# Nanobody variants against a Tropicimonas DUF1476 family protein

Target, a DUF1476 family protein from Tropicimonas (possibly a single domain of it): MSLNDFNQAAHLERSKMALFKHRQKSIEAKFARDEELEFQVRIRSLRFVASWAALLKGDPENGVDRLVERLIREHMRAPGDDSAIAILQEHLGDLADESLLRRKLDEFLQDARAVVLYDKAG

Starting nanobody, numbered sequentially along the chain: QVQLQESGGGLVQAGGSLRLSCAASGSDLRFSSMGWYRQAPGKEREFVAAILPLGTTNYADSVKGRFTISRDNAKNTVYLQMNSLKPEDTAVYYCAVGRDWYPRGDYWGQGTQVTVSS

In silico complex, binder last:
Amino acid sequence: MSLNDFNQAAHLERSKMALFKHRQKSIEAKFARDEELEFQVRIRSLRFVASWAALLKGDPENGVDRLVERLIREHMRAPGDDSAIAILQEHLGDLADESLLRRKLDEFLQDARAVVLYDKAG
Amino acid sequence: QVQLQESGGGLVQAGGSLRLSCAASGSDLRFSSMGWYRQAPGKEREFVAAILPLGTTNYADSVKGRFTISRDNAKNTVYLQMNSLKPEDTAVYYCAVGRDWYPRGDYWGQGTQVTVSS
Repeated sequence: MSLNDFNQAAHLERSKMALFKHRQKSIEAKFARDEELEFQVRIRSLRFVASWAALLKGDPENGVDRLVERLIREHMRAPGDDSAIAILQEHLGDLADESLLRRKLDEFLQDARAVVLYDKAG
Repeated sequence: QVQLQESGGGLVQAGGSLRLSCAASGSDLRFSSMGWYRQAPGKEREFVAAILPLGTTNYADSVKGRFTISRDNAKNTVYLQMNSLKPEDTAVYYCAVGRDWYPRGDYWGQGTQVTVSS
């Protein structure tokens, strides 16, 4: 192996390490964005379901914000669908059974995902 | 900047039908909530109908069964088919789009008048 061959091999190794470190930073940045996006999707879906519940019950418009705030607060304390179901059951009573609530949460989550992802892409 | 253009309003007899259109420009609205609101003289603007990006629809009780909201993403347009019209449907109808669909949207058109005579 000549000195020139050794110098080329060392240069190639430094270039590989630089590319690897760049890919690590890109992966970490993507992961952080994905977590932020999933949180935004959940918050948006809670707003959608609160709007639906307020419309169904005939609440005043300011009641949407209060229901949203309650849903978000409980989600932060106990993430998952069960806290939202409990709040919505209390709010709606006989107007919606649990089966309907779960279907609406799923539908609104999918619509919310579409809305949030487009806002970030644009 | 989103621009919304409503059309299709007019004068119609009770029991009649109209179809409103709202064409959007300046943004791709496939992933927005789109809706219709109305305001009668001396009253506050009220929600009529909304369609969410994946097709979920929501209607005010006063129009349920008579009005149908739909969208044509290729034309970036939302429609409101209004059947069995009543004098109490008389109002200026506004198209709106945004992230939210109730109680209000983010961007609004200038409105189109619908008048339902007895």

All structures here are modeled, and every effect on binding is a prediction, not a measurement.

## P53->R

Swapped into the starting sequence, P53->R is predicted to impair binding severely. The binder's P53, in CDR2, rests against the target's D111 and V115, while the arginine variant has no reliable placement. Arginine could in principle pair with that aspartate, but the site may need a compact, rigid residue.

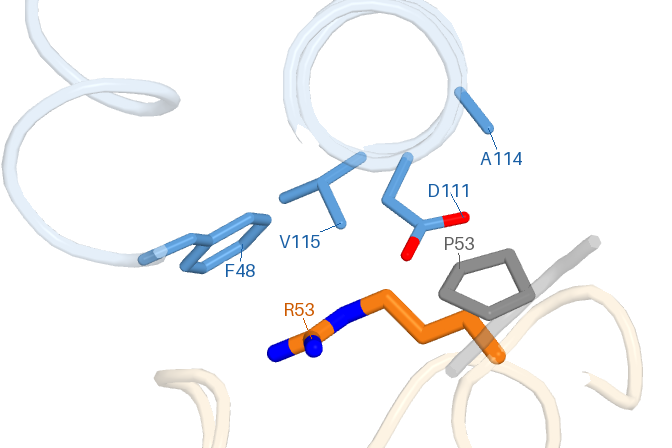
P53->R near the target's D111 and V115, with the old side chain gray, the new one orange and target residues blue. Dashes in these pictures mark polar contacts in a single prediction; the discussion ignores those that don't recur across predictions.

## G55->S

Per the model, G55->S probably lowers affinity sharply. The binder's G55 only grazes the target's D111, yet with serine the complex becomes uncertain. So light a contact does not explain the loss; CDR2 may need a backbone shape that glycine adopts most easily.

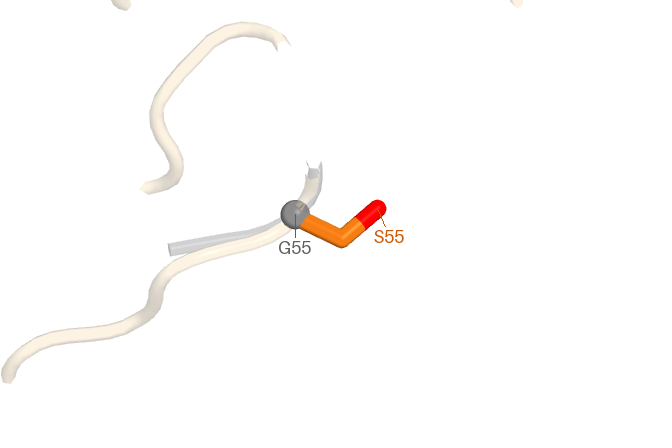
G55->S, with no target residue near enough to be drawn.

## F31->Y/Y102->V

With F31->Y/Y102->V, the target is expected to find the binder a much looser partner, with no dependable pose. The binder's F31, in CDR1, lies against the target's Y118. Its Y102, in CDR3, contacts the target's S51, A54, L55 and V64, and hydrogen-bonds to S51 through its backbone. Valine would cover less of that patch, but the two mutations' effects cannot be separated.

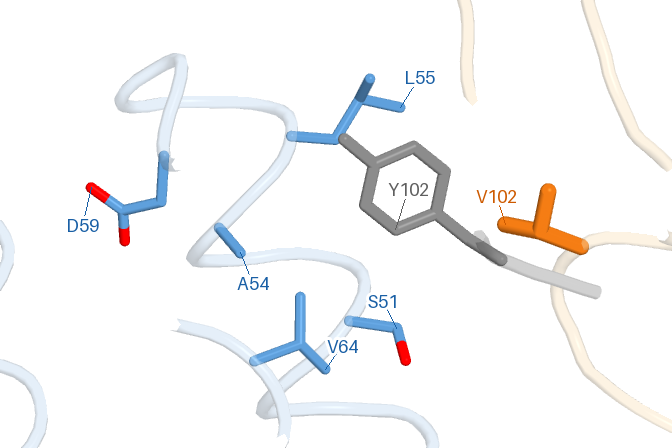
Y102->V beside the target's S51, A54, L55 and V64.

## D28->Q/F31->N

The D28->Q/F31->N pair greatly weakens predicted binding. Both CDR1 residues address the target's Y118, D28 through a backbone hydrogen bond and F31 through its ring. The variant has no trustworthy pose. Trading an aromatic ring for a small amide could cost nonpolar contact, though either mutation may be responsible.

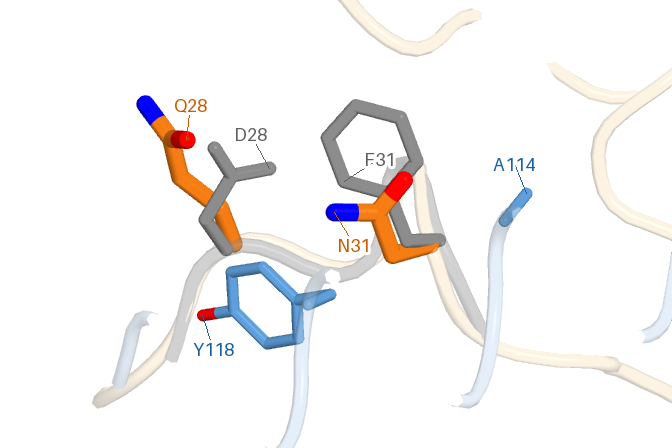
D28->Q/F31->N, laid onto the parent's pose, near the target's A114 and Y118.

## R99->N/D100->T

R99->N/D100->T probably lowers affinity steeply in the model, which cannot place the variant with confidence. In the parent's CDR3, R99 touches the target's V115 and the like-charged R44, while D100 forms salt bridges with the target's R44 and R47. Neutral residues would remove both the repulsion and the attraction, and neither mutation can be blamed individually.

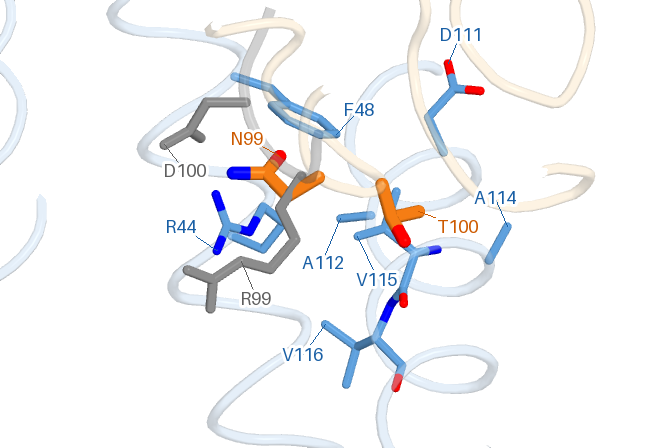
R99->N/D100->T, overlaid on the parent's pose, near the target's R44, F48 and V115.

## L52->I

If L52->I is engineered into CDR2, the binder is predicted to hold the target far more loosely. The binder's L52 nestles against the target's F48, F108 and D111, and isoleucine yields no convincing complex. The two side chains have the same size, so branching next to the backbone may fit poorly here.

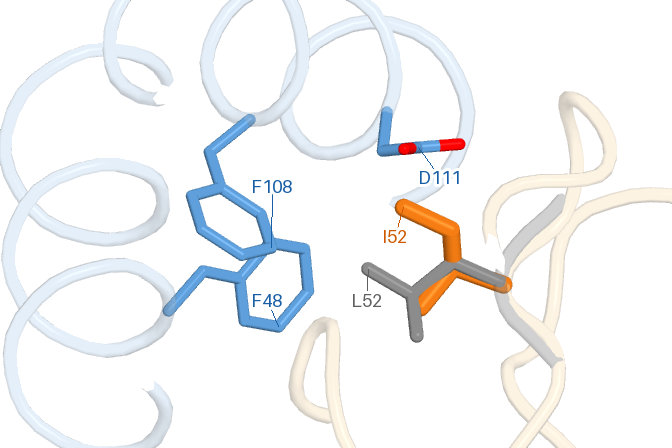
L52->I, laid onto the parent's pose, with the target's F48, F108 and D111.

## R99->T

Introduced alone, R99->T badly impairs modeled binding and leaves the pose unresolved. Threonine removes a positive charge from beside the target's R44, which looks helpful on paper. It also removes the long side chain that reaches the target's V115, and that may matter more.

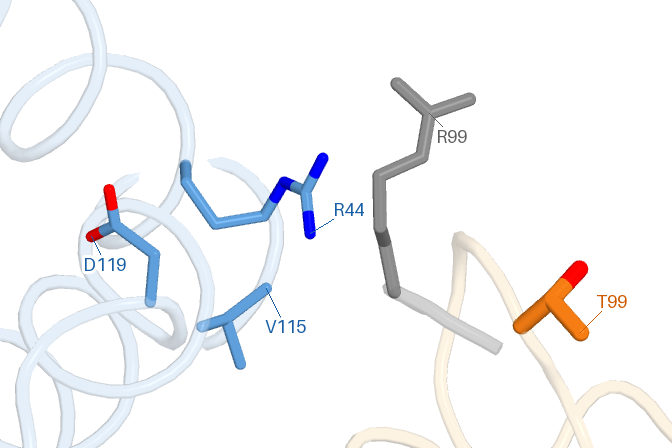
R99->T near the target's R44, V115 and D119.

## R99->D

Per the model, R99->D probably causes a large drop in affinity. Aspartate could complement the target's R44, but no reliable complex emerges. Like threonine and asparagine, it is much shorter than arginine, suggesting that reach toward the target's V115, or support for CDR3, outweighs the nearby like charge.

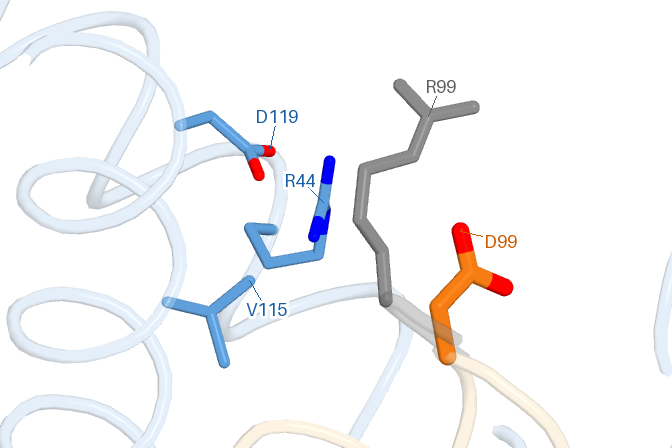
R99->D near the target's R44, V115 and D119.

## S27->R/P53->T

S27->R/P53->T is expected to make the binder a far weaker partner, without a settled pose. The binder's S27, in CDR1, has no consistent target contact, whereas P53 meets the target's D111 and V115. A need for proline would fit both substitutions at 53, but S27->R could also contribute.

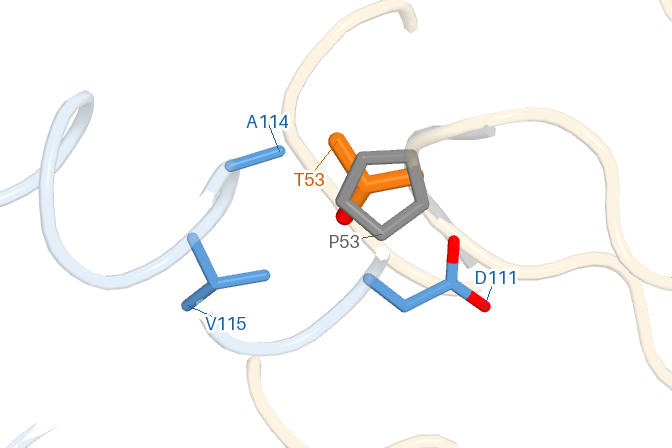
P53->T beside the target's D111, A114 and V115.

## S32->F/Y102->F

Placed in the parent sequence, S32->F/Y102->F strongly impairs predicted binding, and the docking becomes uncertain. The binder's S32 makes no lasting target contact, so a bulky ring there might crowd neighboring loops. At 102, phenylalanine keeps the ring that meets the target's L55 and V64 but lacks the hydroxyl. Either change could matter.

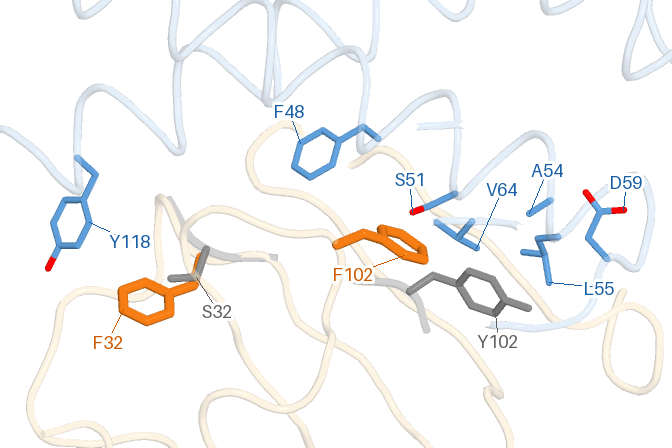
S32->F/Y102->F, overlaid on the parent's pose, with the target's S51, L55, V64 and Y118.

## D28->Y

D28->Y probably reduces modeled affinity by a wide margin, leaving no credible pose. The parent's D28 hydrogen-bonds to the target's Y118 through its backbone, which tyrosine could also do. The contact alone therefore does not explain the result, though a large ring may reshape CDR1.

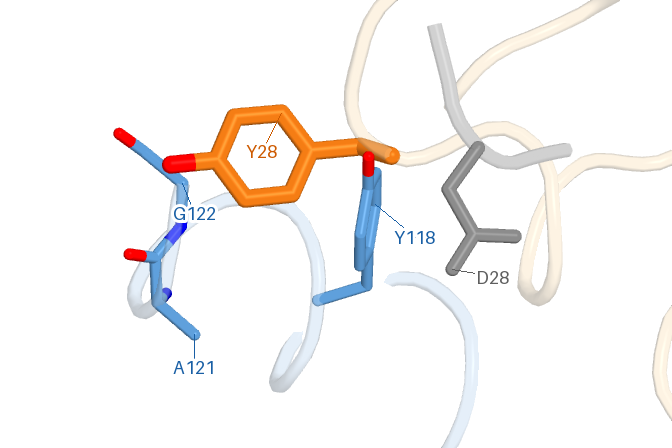
D28->Y, laid onto the parent's pose, near the target's Y118, A121 and G122.

## G105->A

With G105->A, the target is predicted to find the binder a tighter partner. Neither glycine nor alanine at this CDR3 position touches the target consistently. However, the binder's R104 switches its salt bridge from the target's E61 to D65, and its R99 stops pressing on the target's R44. Alanine may restrict the loop to a more favorable shape. This variant becomes the parent sequence.

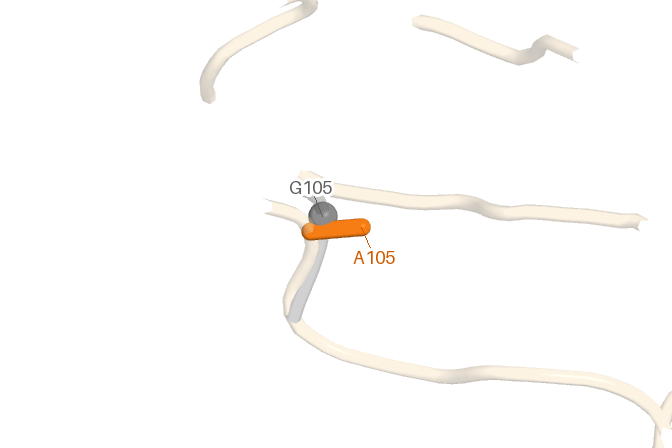
G105->A, with no target residue within drawing distance.

## L54->T

Swapped into the new parent, L54->T is predicted to damage binding heavily. The binder's L54, in CDR2, lies across the target's Q110, D111 and A114, with a backbone hydrogen bond to D111. Threonine gives no dependable pose, perhaps because it is too short and polar to cover this stretch of helix.

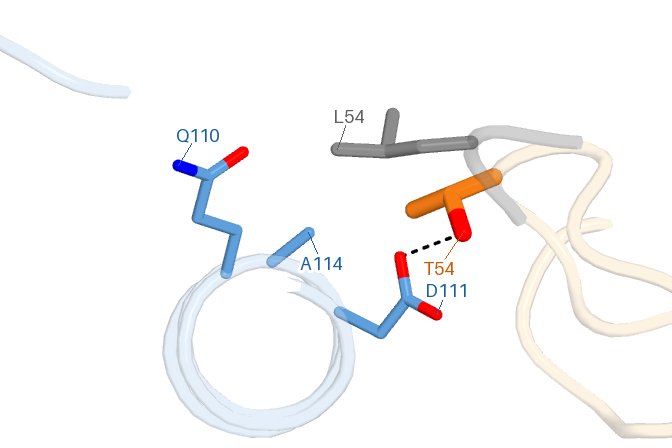
L54->T beside the target's Q110, D111 and A114.

## L52->V

Per the model, L52->V probably lowers affinity drastically. Leucine's contacts with the target's F48, F108 and D111 give way to an uncertain complex. Valine, like isoleucine, branches next to the backbone, so both results suggest that this site needs leucine's shape as well as its hydrophobicity.

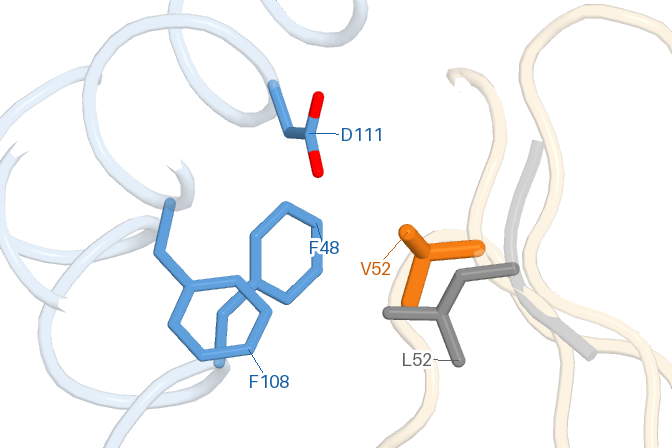
L52->V beside the target's F48, F108 and D111.

## Y102->N

If Y102->N is introduced, the binder is expected to be a much looser partner, with no reliable placement. The parent's tyrosine spans the target's S51, L55 and V64. Asparagine could still make the backbone hydrogen bond to S51, so the loss of the broad aromatic surface is the likelier cause.

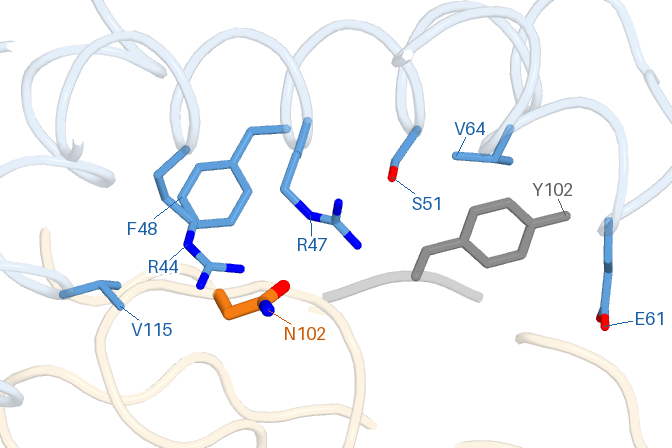
Y102->N, overlaid on the parent's pose, with the target's F48, S51, E61 and V64.

## W101->F

In the parent sequence, W101->F leaves predicted binding about the same. Phenylalanine keeps this CDR3 position's contacts with the target's F48, S51, W52 and L55, but loses tryptophan's hydrogen bond to the F48 backbone. Elsewhere, the binder's R99 gains a salt bridge with the target's D119, and its Y102 reaches the target's E61. Either ring seems adequate, and the parent keeps W101.

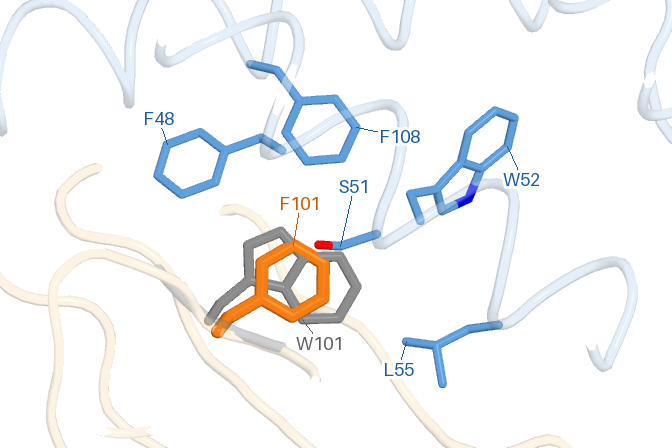
W101->F among the target's F48, S51, W52 and L55.

## N58->I/W101->F

N58->I/W101->F probably boosts affinity, according to the model. The binder's N58, in CDR2, brushes the target's W52 and F108, and isoleucine adds a light touch on the target's L55. F101 retains contact with the target's F48, S51 and W52, but loses L55 and the hydrogen bond to F48.

Because W101->F alone is neutral, the gain points to N58->I, by itself or in concert with F101. A nonpolar side chain plausibly suits these hydrophobic neighbors, although the contacts are faint. Both mutations enter the parent sequence.

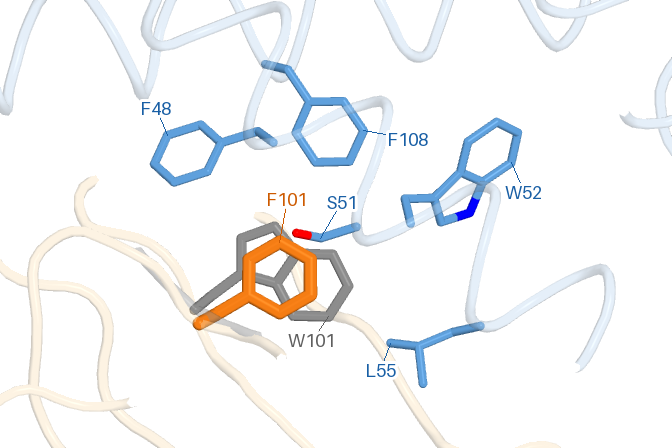
W101->F in the double variant, with the target's F48, W52, L55 and F108.

## F101->W/Y102->F

With F101->W/Y102->F, the target is expected to find the binder a looser partner. Tryptophan regains contact with the target's L55, and the binder's D28 gains a backbone hydrogen bond to the target's Y118. F102 keeps tyrosine's contacts with the target's S51, L55 and V64 but loses E61. The missing hydroxyl may matter, but so may tryptophan's fit alongside I58. Neither mutation is carried forward.

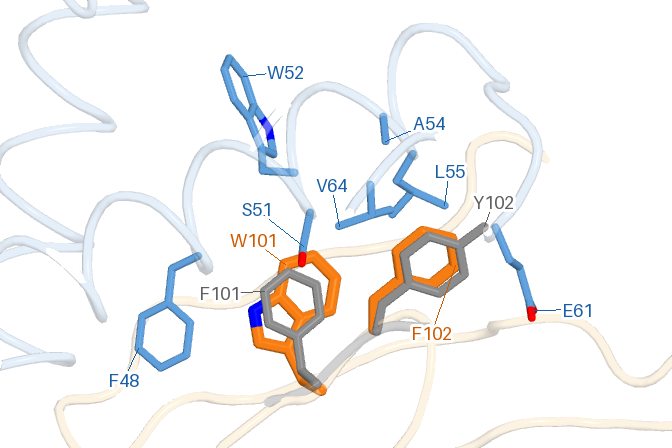
F101->W/Y102->F near the target's F48, W52, L55, E61 and V64.

## The best design

The best design carries N58->I/W101->F/G105->A. It has a confidently modeled interface and is predicted to bind far better than the starting nanobody.

Final sequence: QVQLQESGGGLVQAGGSLRLSCAASGSDLRFSSMGWYRQAPGKEREFVAAILPLGTTIYADSVKGRFTISRDNAKNTVYLQMNSLKPEDTAVYYCAVGRDFYPRADYWGQGTQVTVSS

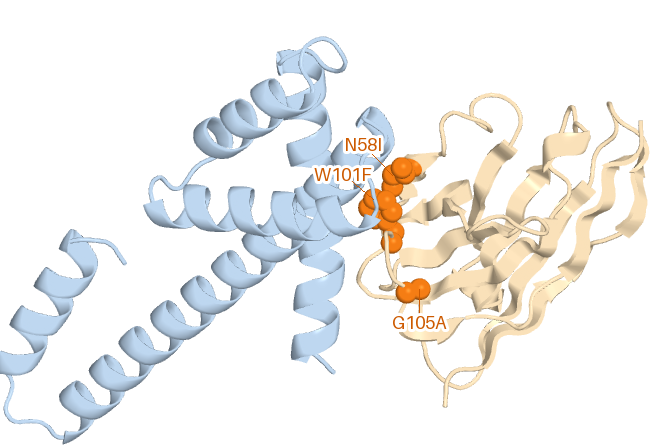
The final complex, with the target pale blue, the binder pale orange and side chains that differ from the start as orange spheres.

## What this target wants

The predictions favor nonpolar coverage of the target's helical surface around F48, W52, L55 and F108. The binder supplies it with leucine at 52, phenylalanine or tryptophan at 101, and framework F47, with isoleucine at 58 apparently helping at the edge. Tyrosine is favored at 102, reaching the target's S51, L55, E61 and V64.

Around the target's D111, the models favor keeping the binder's P53, L54 and G55, along with T56, which hydrogen-bonds to that aspartate. The binder's D28 and F31 engage the target's Y118, though F31 is never varied alone.

In CDR3, the favored design pairs D100 with the target's R44 and R47, and R104 with the target's D65. It keeps the long R99 against the target's V115 and uses alanine at 105, probably to shape the loop.

The predictions argue against isoleucine or valine at 52, arginine at 53, serine at 55, tyrosine at 28, and short polar residues at 54, 99 or 102. The computed gains come with small nonpolar substitutions at the margins, which leave the central contacts largely intact.